The target is an HNH endonuclease family protein from Streptomyces. The site in question is a mixed surface of helices, strands and loops, where nonpolar side chains lie among charged ones.

Target sequence: MTSRGGHHPCCCRRRPCNGCNTRAEVLLTEAVTAPAVGPNCVLTGGVWYSPYDDQYLDSTRKLDVDHLVPLAEAWDSGASAWTPAEREAYANDLDDPRALIAVSAASNRSKADKDPSTWMPPHAGYRCQYLTDWIADKIRYGLTVDPAEHTALTEGLAHCPDQPVTVTLAR

Starting binder, a 74-residue miniprotein: MDKEELFKLIKKLSKKEKEELVELADKNSGFGFDGTERDKDGNPTDTELKIAQMSLLMINLEAFEKWLKKYLKK

The predicted pose of the binder on its target:
Amino acid sequence: MTSRGGHHPCCCRRRPCNGCNTRAEVLLTEAVTAPAVGPNCVLTGGVWYSPYDDQYLDSTRKLDVDHLVPLAEAWDSGASAWTPAEREAYANDLDDPRALIAVSAASNRSKADKDPSTWMPPHAGYRCQYLTDWIADKIRYGLTVDPAEHTALTEGLAHCPDQPVTVTLAR
Amino acid sequence: MDKEELFKLIKKLSKKEKEELVELADKNSGFGFDGTERDKDGNPTDTELKIAQMSLLMINLEAFEKWLKKYLKK
């Protein structure tokens, strides 16, 4: 837990300390060109890169902050048995950049709650990273993988360079 | 009741009730749920309703249980 400029760390899951919710924190962290931050964490300006569809976007209205492994997938993969605090920690995870990602709303809405067996990013150059991050997120939280998902991961990664992946376990 | 059975119930809600659920999720998650996608009749889309359902289940079960009691007593 790290503070900046001497204010309290902003780790509030429901009411962020500085008026920035989880979406705003991700948008600030991932901007290619930083937005201005106004009262109550209102963001103006800025430019973001969406790796799902290889697009640059200049308005937060065009962006979703996506759980790379969707909440519904986490629920089905083990989170339904967690405590409420553990589920909230998953939903608001700002400690691993693979957990939450700013992407175009269009591509995220196409993805919805699908896994790699039913959806891949339209940007082919991102697919190896996407699959690696999916696995890293599943390992980080001890989430299970179903057979169709396992097949899609295995087949998709067979065409990718071997890269070691460092994962800090969250639970 | 599993989340798929619950979603079938959510899909049958009126426009006002669907909007209430999306607003509840937005106000009670801390995440910053956007909730803006609408179908041609102005209803929140199925995608938006699924996001609202999952946000409440993951982040604020108390709020969701209160909402469920209101509708499951039918």
């Amino acid at each position: 837990m790290t503070s900046r400029g001497g204010h309290h760390p902003c780790c509030c899951r429901r009411r962020p300390c500085n008026g920035c919710n989880t979406r705003a924190e991700v948008l600030l962290t991932e901007a290619v060109t930083a937005p201005a931050v106004g009262p109550n964490c209102v963001l103006t300006g800025g430019v973001w890169y969406s790796p799902y569809d290889d697009q640059y976007l200049d308005s937060t209205r065009k962006l979703d902050v996506d759980h790379l492994v969707p909440l519904a997938e986490a629920w089905d993969s083990g989170a339904s048995a967690w405590t409420p605090a553990e589920r909230e920690a998953y939903a608001n995870d700002l400690d691993d950049p693979r957990a939450l990602i700013a992407v175009s709303a269009a591509s995220n809405r196409s993805k919805a709650d699908k896994d790699p067996s039913t959806w891949m990013p339209p940007h082919a150059g991102y697919r190896c990273q996407y699959l690696t991050d999916w696995i890293a997120d599943k390992i980080r939280y001890g989430l299970t993988v179903d057979p169709a998902e396992h097949t899609a991961l295995t087949e998709g990664l067979a065409h990718c360079p071997d890269q070691p992946v460092t994962v800090t376990l969250a639970r | 009741m599993d989340k798929e059975e619950l979603f079938k119930l959510i899909k049958k809600l009126s426009k006002k009730e669907k909007e209430e659920l999306v607003e509840l999720a937005d106000k009670n998650s801390g995440f910053g749920f956007d909730g803006t996608e609408r179908d041609k009749d102005g209803n929140p889309t199925d995608t938006e309703l699924k996001i609202a359902q999952m946000s409440l289940l993951m982040i604020n079960l108390e709020a969701f249980e209160k909402w469920l009691k209101k509708y499951l007593k039918k």

All structures and outcomes here are computed predictions, and none comes from an experiment. Initially, the binder meets the target through helix 1, helix 3 and the loop preceding helix 3. Each variant is made from, and compared with, the current lead, which at first is the starting design. Target residues are always identified as such; all others belong to the binder.

## Variant 1: K3E+N60M

The way I read the prediction, K3E+N60M is a large loss for binding. K3, in helix 1, rests against target W75 and forms a salt bridge with target D76, while loop residue N60 only grazes target R14. Glutamate would set acid against acid, a plausible cause, but the variant cannot be placed reliably and the two changes cannot be separated.

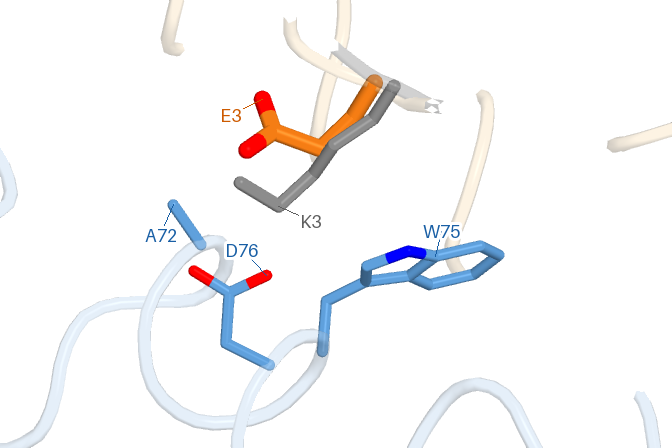
K3E near target A72, W75 and D76, with the old side chain gray, the new one orange and target residues blue. Dashes in these pictures mark polar contacts in a single prediction; some don't hold up in repeat predictions, and the text doesn't count them.

## Variant 2: G30H+N60Q

With G30H+N60Q in place, the binder is predicted to hold the target more loosely. Loop residue G30 makes a main-chain hydrogen bond with target T22; histidine bonds to target E88 instead, and Q60 finds no lasting partner. Neighboring F31 leaves target V65 and L100 for target L71, suggesting that the new bond comes at the cost of a displaced loop.

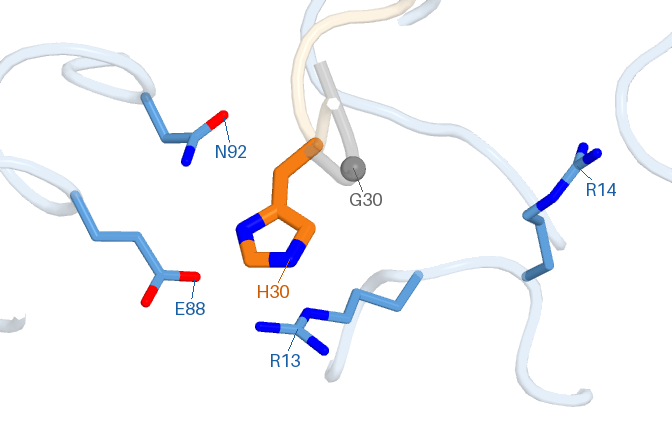
G30H with target R13, R14, E88 and N92.

## Variant 3: E48Y+I59T

E48Y+I59T is predicted to be favorable for binding and becomes the current lead. Both changes lie in helix 3. Position 48 trades a salt bridge with target R109 for a faint touch on target D64. T59 keeps isoleucine's contact with target E88 but drops those with target A91 and R14, while M58 gains contact with target W75. A small polar threonine may suit its acidic neighbor better, though neither change can be credited alone.

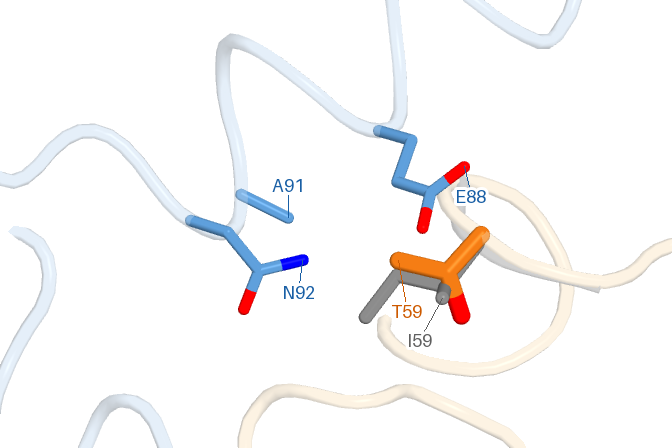
I59T with target E88, A91 and N92.

## Variant 4: M58E+N60Y

I see M58E+N60Y as a large predicted loss for binding. M58, in helix 3, nestles among target L71, W75, A79, R87 and Y90, whereas N60 has no stable partner. The variant yields no dependable bound structure. Burying a charge in that largely nonpolar pocket is the likely problem, although the tyrosine may contribute.

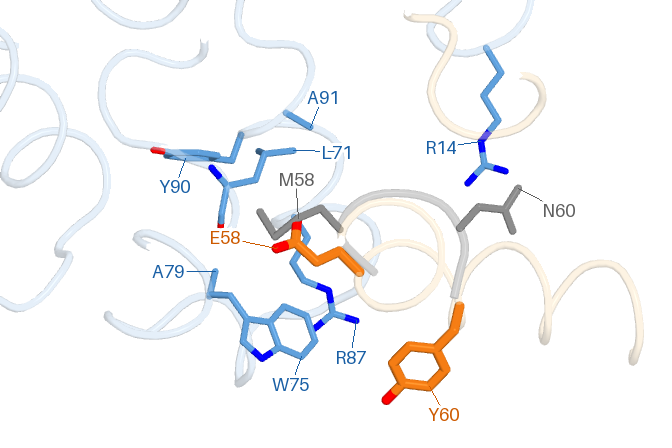
M58E+N60Y laid onto the earlier design's pose, with target L71, W75, A79, R87 and Y90.

## Variant 5: E37R+Y48Q

Once E37R+Y48Q is adopted, the binder is expected to bind more tightly, and this becomes the current lead. Loop residue E37 pairs with target R109; arginine instead forms a salt bridge with target D64 and hydrogen bonds to the backbone of target R61 and L63. T36 also gains a bond to target R61, while Q48 makes no persistent contact. Arginine can donate several hydrogen bonds at once, which may outweigh its closeness to positively charged target R23, but its effect is not isolated.

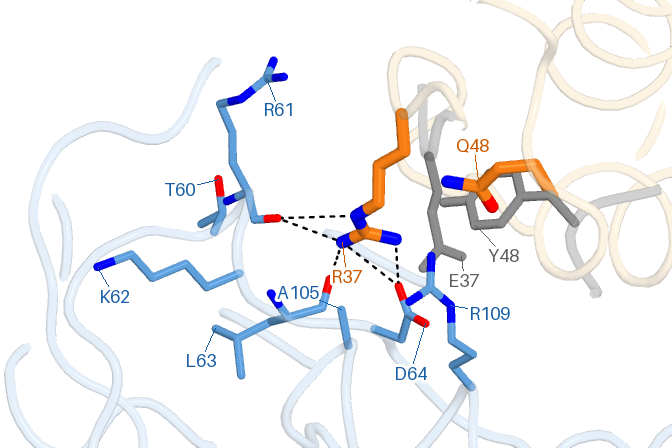
E37R+Y48Q with target R61, L63, D64 and R109.

## Variant 6: G32Y+M58N

G32Y+M58N is computed to be strongly unfavorable for binding. Of methionine's pocket partners, the shorter, polar asparagine retains only target L71. In the loop, G32 skims target N21 and R23; tyrosine skims only the latter, and F31 loses its backbone bond to that residue. An underfilled pocket and a disturbed loop could both be responsible.

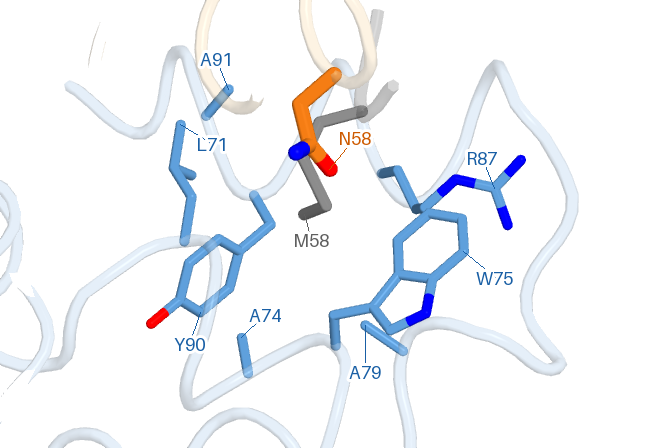
M58N among target L71, W75, A79, R87 and Y90.

## Variant 7: K3M+G32Y

As I interpret the model, K3M+G32Y is a major loss for binding. Methionine gives up lysine's salt bridge with target D76 and its contact with target A72, and hardly reaches target W75. Y32 now lies against target N21 and R23, but S29 and G30 lose backbone bonds to target N92 and T22, respectively. The added surface apparently cannot repay the lost polar interactions.

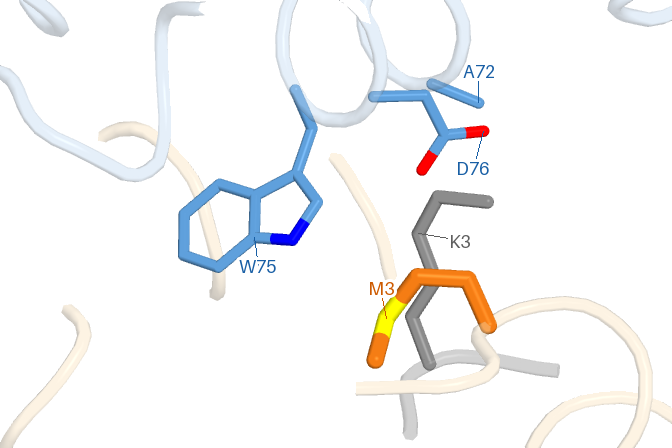
K3M with target A72, W75 and D76.

## Variant 8: K27Q+F31S

Carrying K27Q+F31S, the binder is predicted to bind far more loosely. Position 27, in helix 2, has no regular partner before or after. F31, however, fills a pocket formed by target T22, V65, H67 and L100, and its backbone bonds to target T22, R23 and N92. Serine manages only glancing contacts, so losing the aromatic ring is the likelier cause.

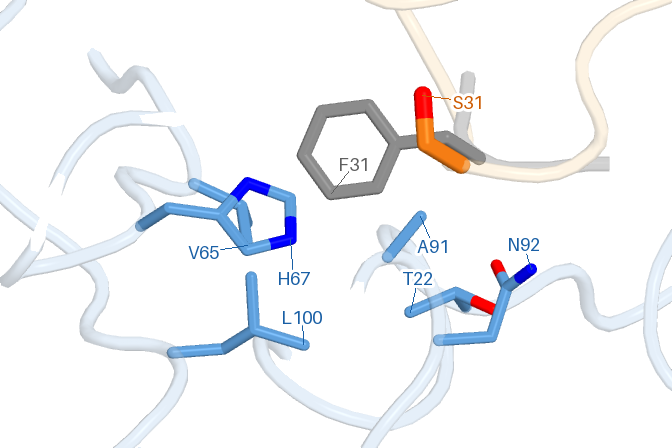
F31S with target T22, V65, H67 and L100.

## Variant 9: G32S

G32S is unfavorable for predicted binding. Serine turns glycine's light contacts with target N21 and R23 into hydrogen bonds, yet S29, G30 and F31 each lose a backbone bond to the target. Glycine allows backbone angles that other residues resist, and this loop may need that freedom.

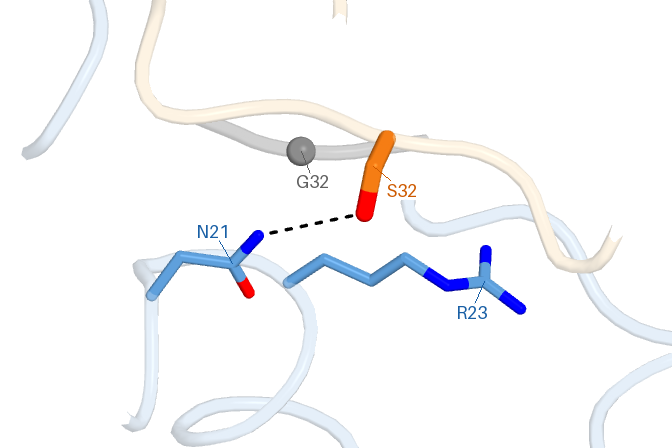
G32S with target N21 and R23.

## Variant 10: K27W

To my eye, K27W is a large loss for modelled binding. Lysine has no consistent target contact here, while tryptophan leans on target R15. That added contact does not explain the result.

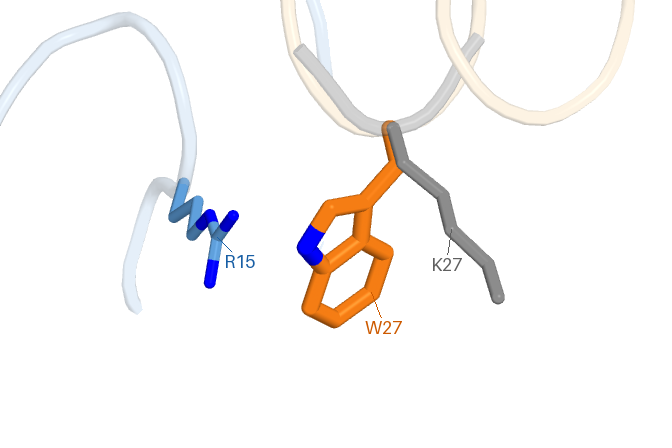
K27W with target R15.

## Variant 11: L57N

With L57N, the binder is expected to bind more loosely. This helix 3 position touches target W75 as either residue. The difference is presumably chemical, since a polar amide is a poorer partner than leucine for a broad nonpolar ring.

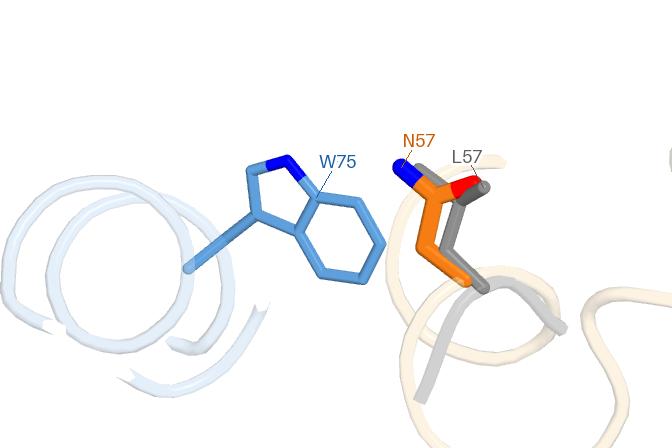
L57N with target W75.

## Variant 12: F33I

F33I is predicted to be favorable for binding and is carried into the current lead. Both side chains merely brush target R23, so the contacts offer no explanation. Branched isoleucine might help shape the loop, but that is conjecture.

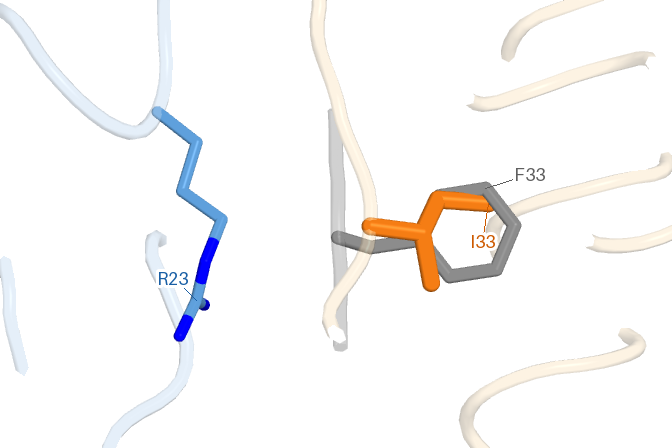
F33I with target R23.

## Variant 13: S29H

I read S29H as a large predicted loss for binding. Loop residue S29 makes a backbone hydrogen bond to target N92; histidine has only fleeting contact with target N21, T22, E88 and N92. M58 also loses its main-chain bond with target E88, suggesting that the bulkier ring unsettles both the loop and helix 3.

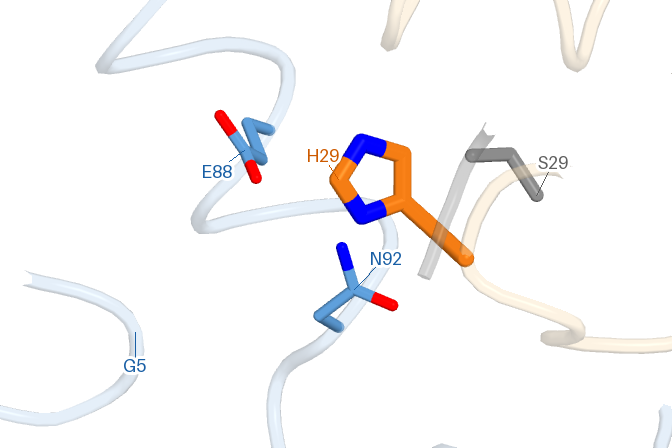
S29H with target G5, E88 and N92.

## Variant 14: F31W

After F31W, the binder is computed to bind much more loosely. Tryptophan keeps contact with target T22 and H67 and reaches target L71, but misses target V65 and L100. G30 loses a bond to target T22, and M58 and T59 lose contacts with target E88. The larger ring probably cannot seat where phenylalanine does.

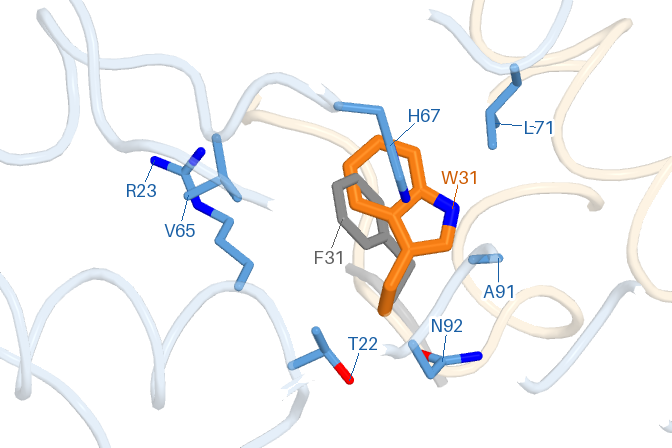
F31W with target T22, V65, H67 and L71.

## Variant 15: G32Q+T59I

G32Q+T59I is predicted to be strongly unfavorable for binding. It replaces the glycine beside target N21 and R23 and restores isoleucine beside target E88. No trustworthy arrangement of the complex emerges, so new contacts are unknown. The result fits the earlier losses at position 32, although the reversion may matter too.

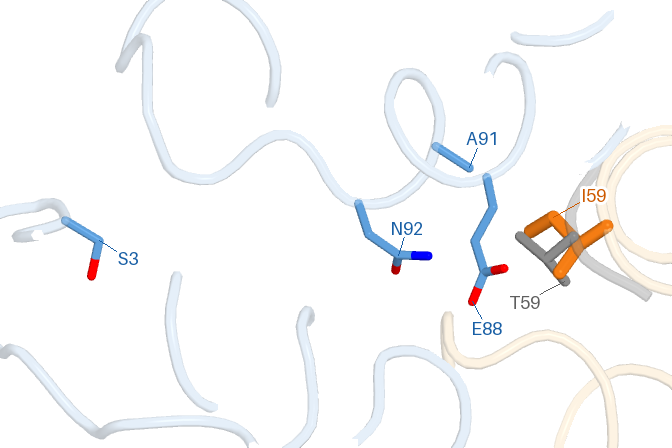
T59I with target S3, E88, A91 and N92.

## Variant 16: M54K

The way I see it, M54K is a heavy loss for predicted binding. M54, in helix 3, covers target L71, A72 and W75. Lysine retains target L71 and forms a salt bridge with target D113, while K3 slips off target A72 and W75. An ion pair seems a poor exchange for covering this hydrophobic patch.

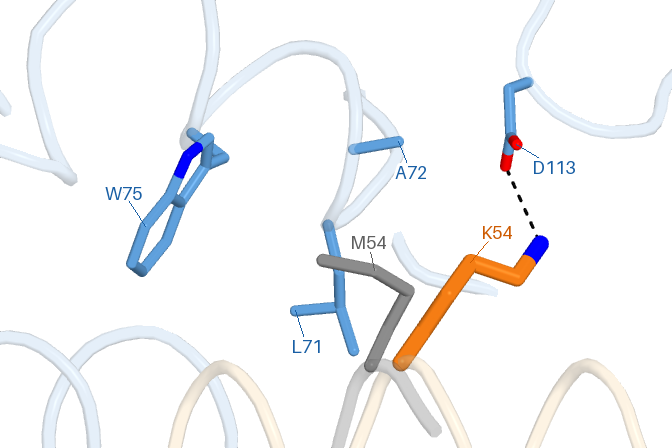
M54K with target L71, A72, W75 and D113.

## Variant 17: K3M+D34Y

With K3M+D34Y, the modelled binder holds the target far more loosely. Position 3 loses its contacts, including the salt bridge with target D76. Loop residue D34 lightly touches target R23, T60 and R61, whereas tyrosine bonds to target D64 and lies against target N108, R109 and A112. The whole binder sits differently, so these contacts belong to another arrangement, and neither change can be blamed alone.

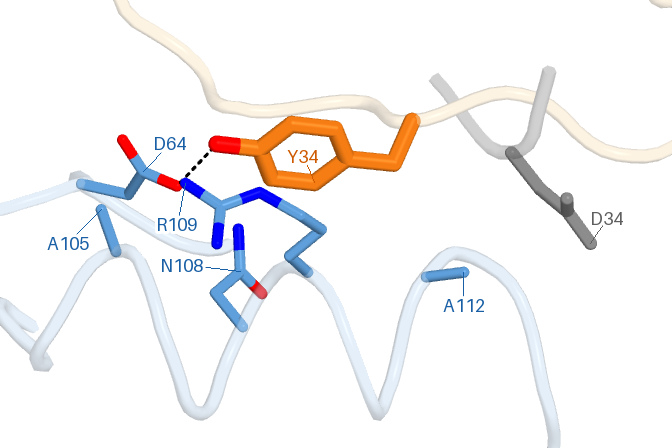
D34Y, with the old binder laid onto the new pose, near target D64, N108, R109 and A112.

## Variant 18: G30D

G30D is expected to be strongly unfavorable for binding. Aspartate preserves glycine's main-chain bond with target T22 but brings a negative charge near target E88. Backbone bonds from S29 to target N92 and from M58 to target E88 disappear. Repulsion probably contributes, though the earlier histidine variant also lost ground, so a side chain here may itself be unwelcome.

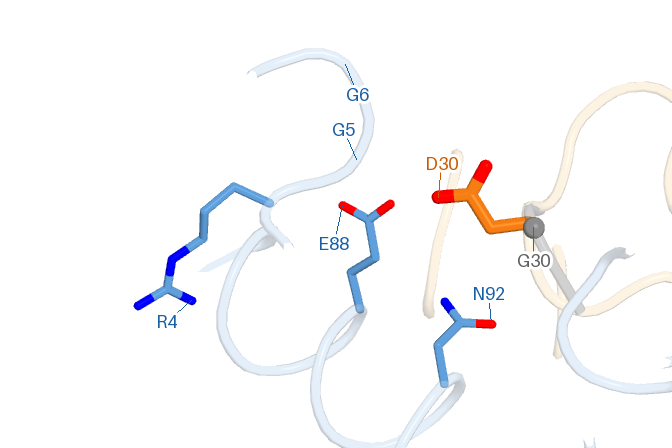
G30D with target R4, E88 and N92.

## The final design and what the target wants

The best design overall is variant 12, which carries F33I+E37R+E48Q+I59T relative to the start. It is predicted to bind far better than the starting design, and its interface is modelled with confidence.

Final sequence: MDKEELFKLIKKLSKKEKEELVELADKNSGFGIDGTRRDKDGNPTDTQLKIAQMSLLMTNLEAFEKWLKKYLKK

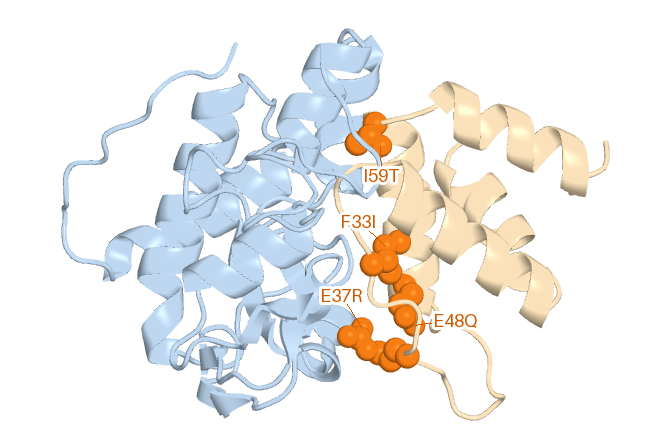
The whole final complex, with the target pale blue, the binder pale orange and side chains that differ from the start as orange spheres.

The predictions favor a binder with two hydrophobic anchors. One is F31, in the pocket of target T22, V65, H67 and L100, where phenylalanine appears to be the size that fits. Around it, they favor small S29 and glycines at 30 and 32, which seem to let the loop backbone bond to target T22, R23 and N92. The other anchor is the nonpolar face of M54, L57 and M58, spread over the patch around target L71 and W75.

At the edges, the favored design pairs K3 with target D76 and R37 with target D64, and sets T59 against target E88, although these positions were only tested alongside other changes. Isoleucine is preferred to phenylalanine at 33, for unclear reasons.

The predictions argue against polar or charged replacements in either anchor, bulkier residues from 29 to 32, an acid at 30 near target E88, and tryptophan at 27. They also suggest that a new hydrogen bond or salt bridge is seldom worth having if it disturbs the loop's backbone bonds or uncovers the hydrophobic patch.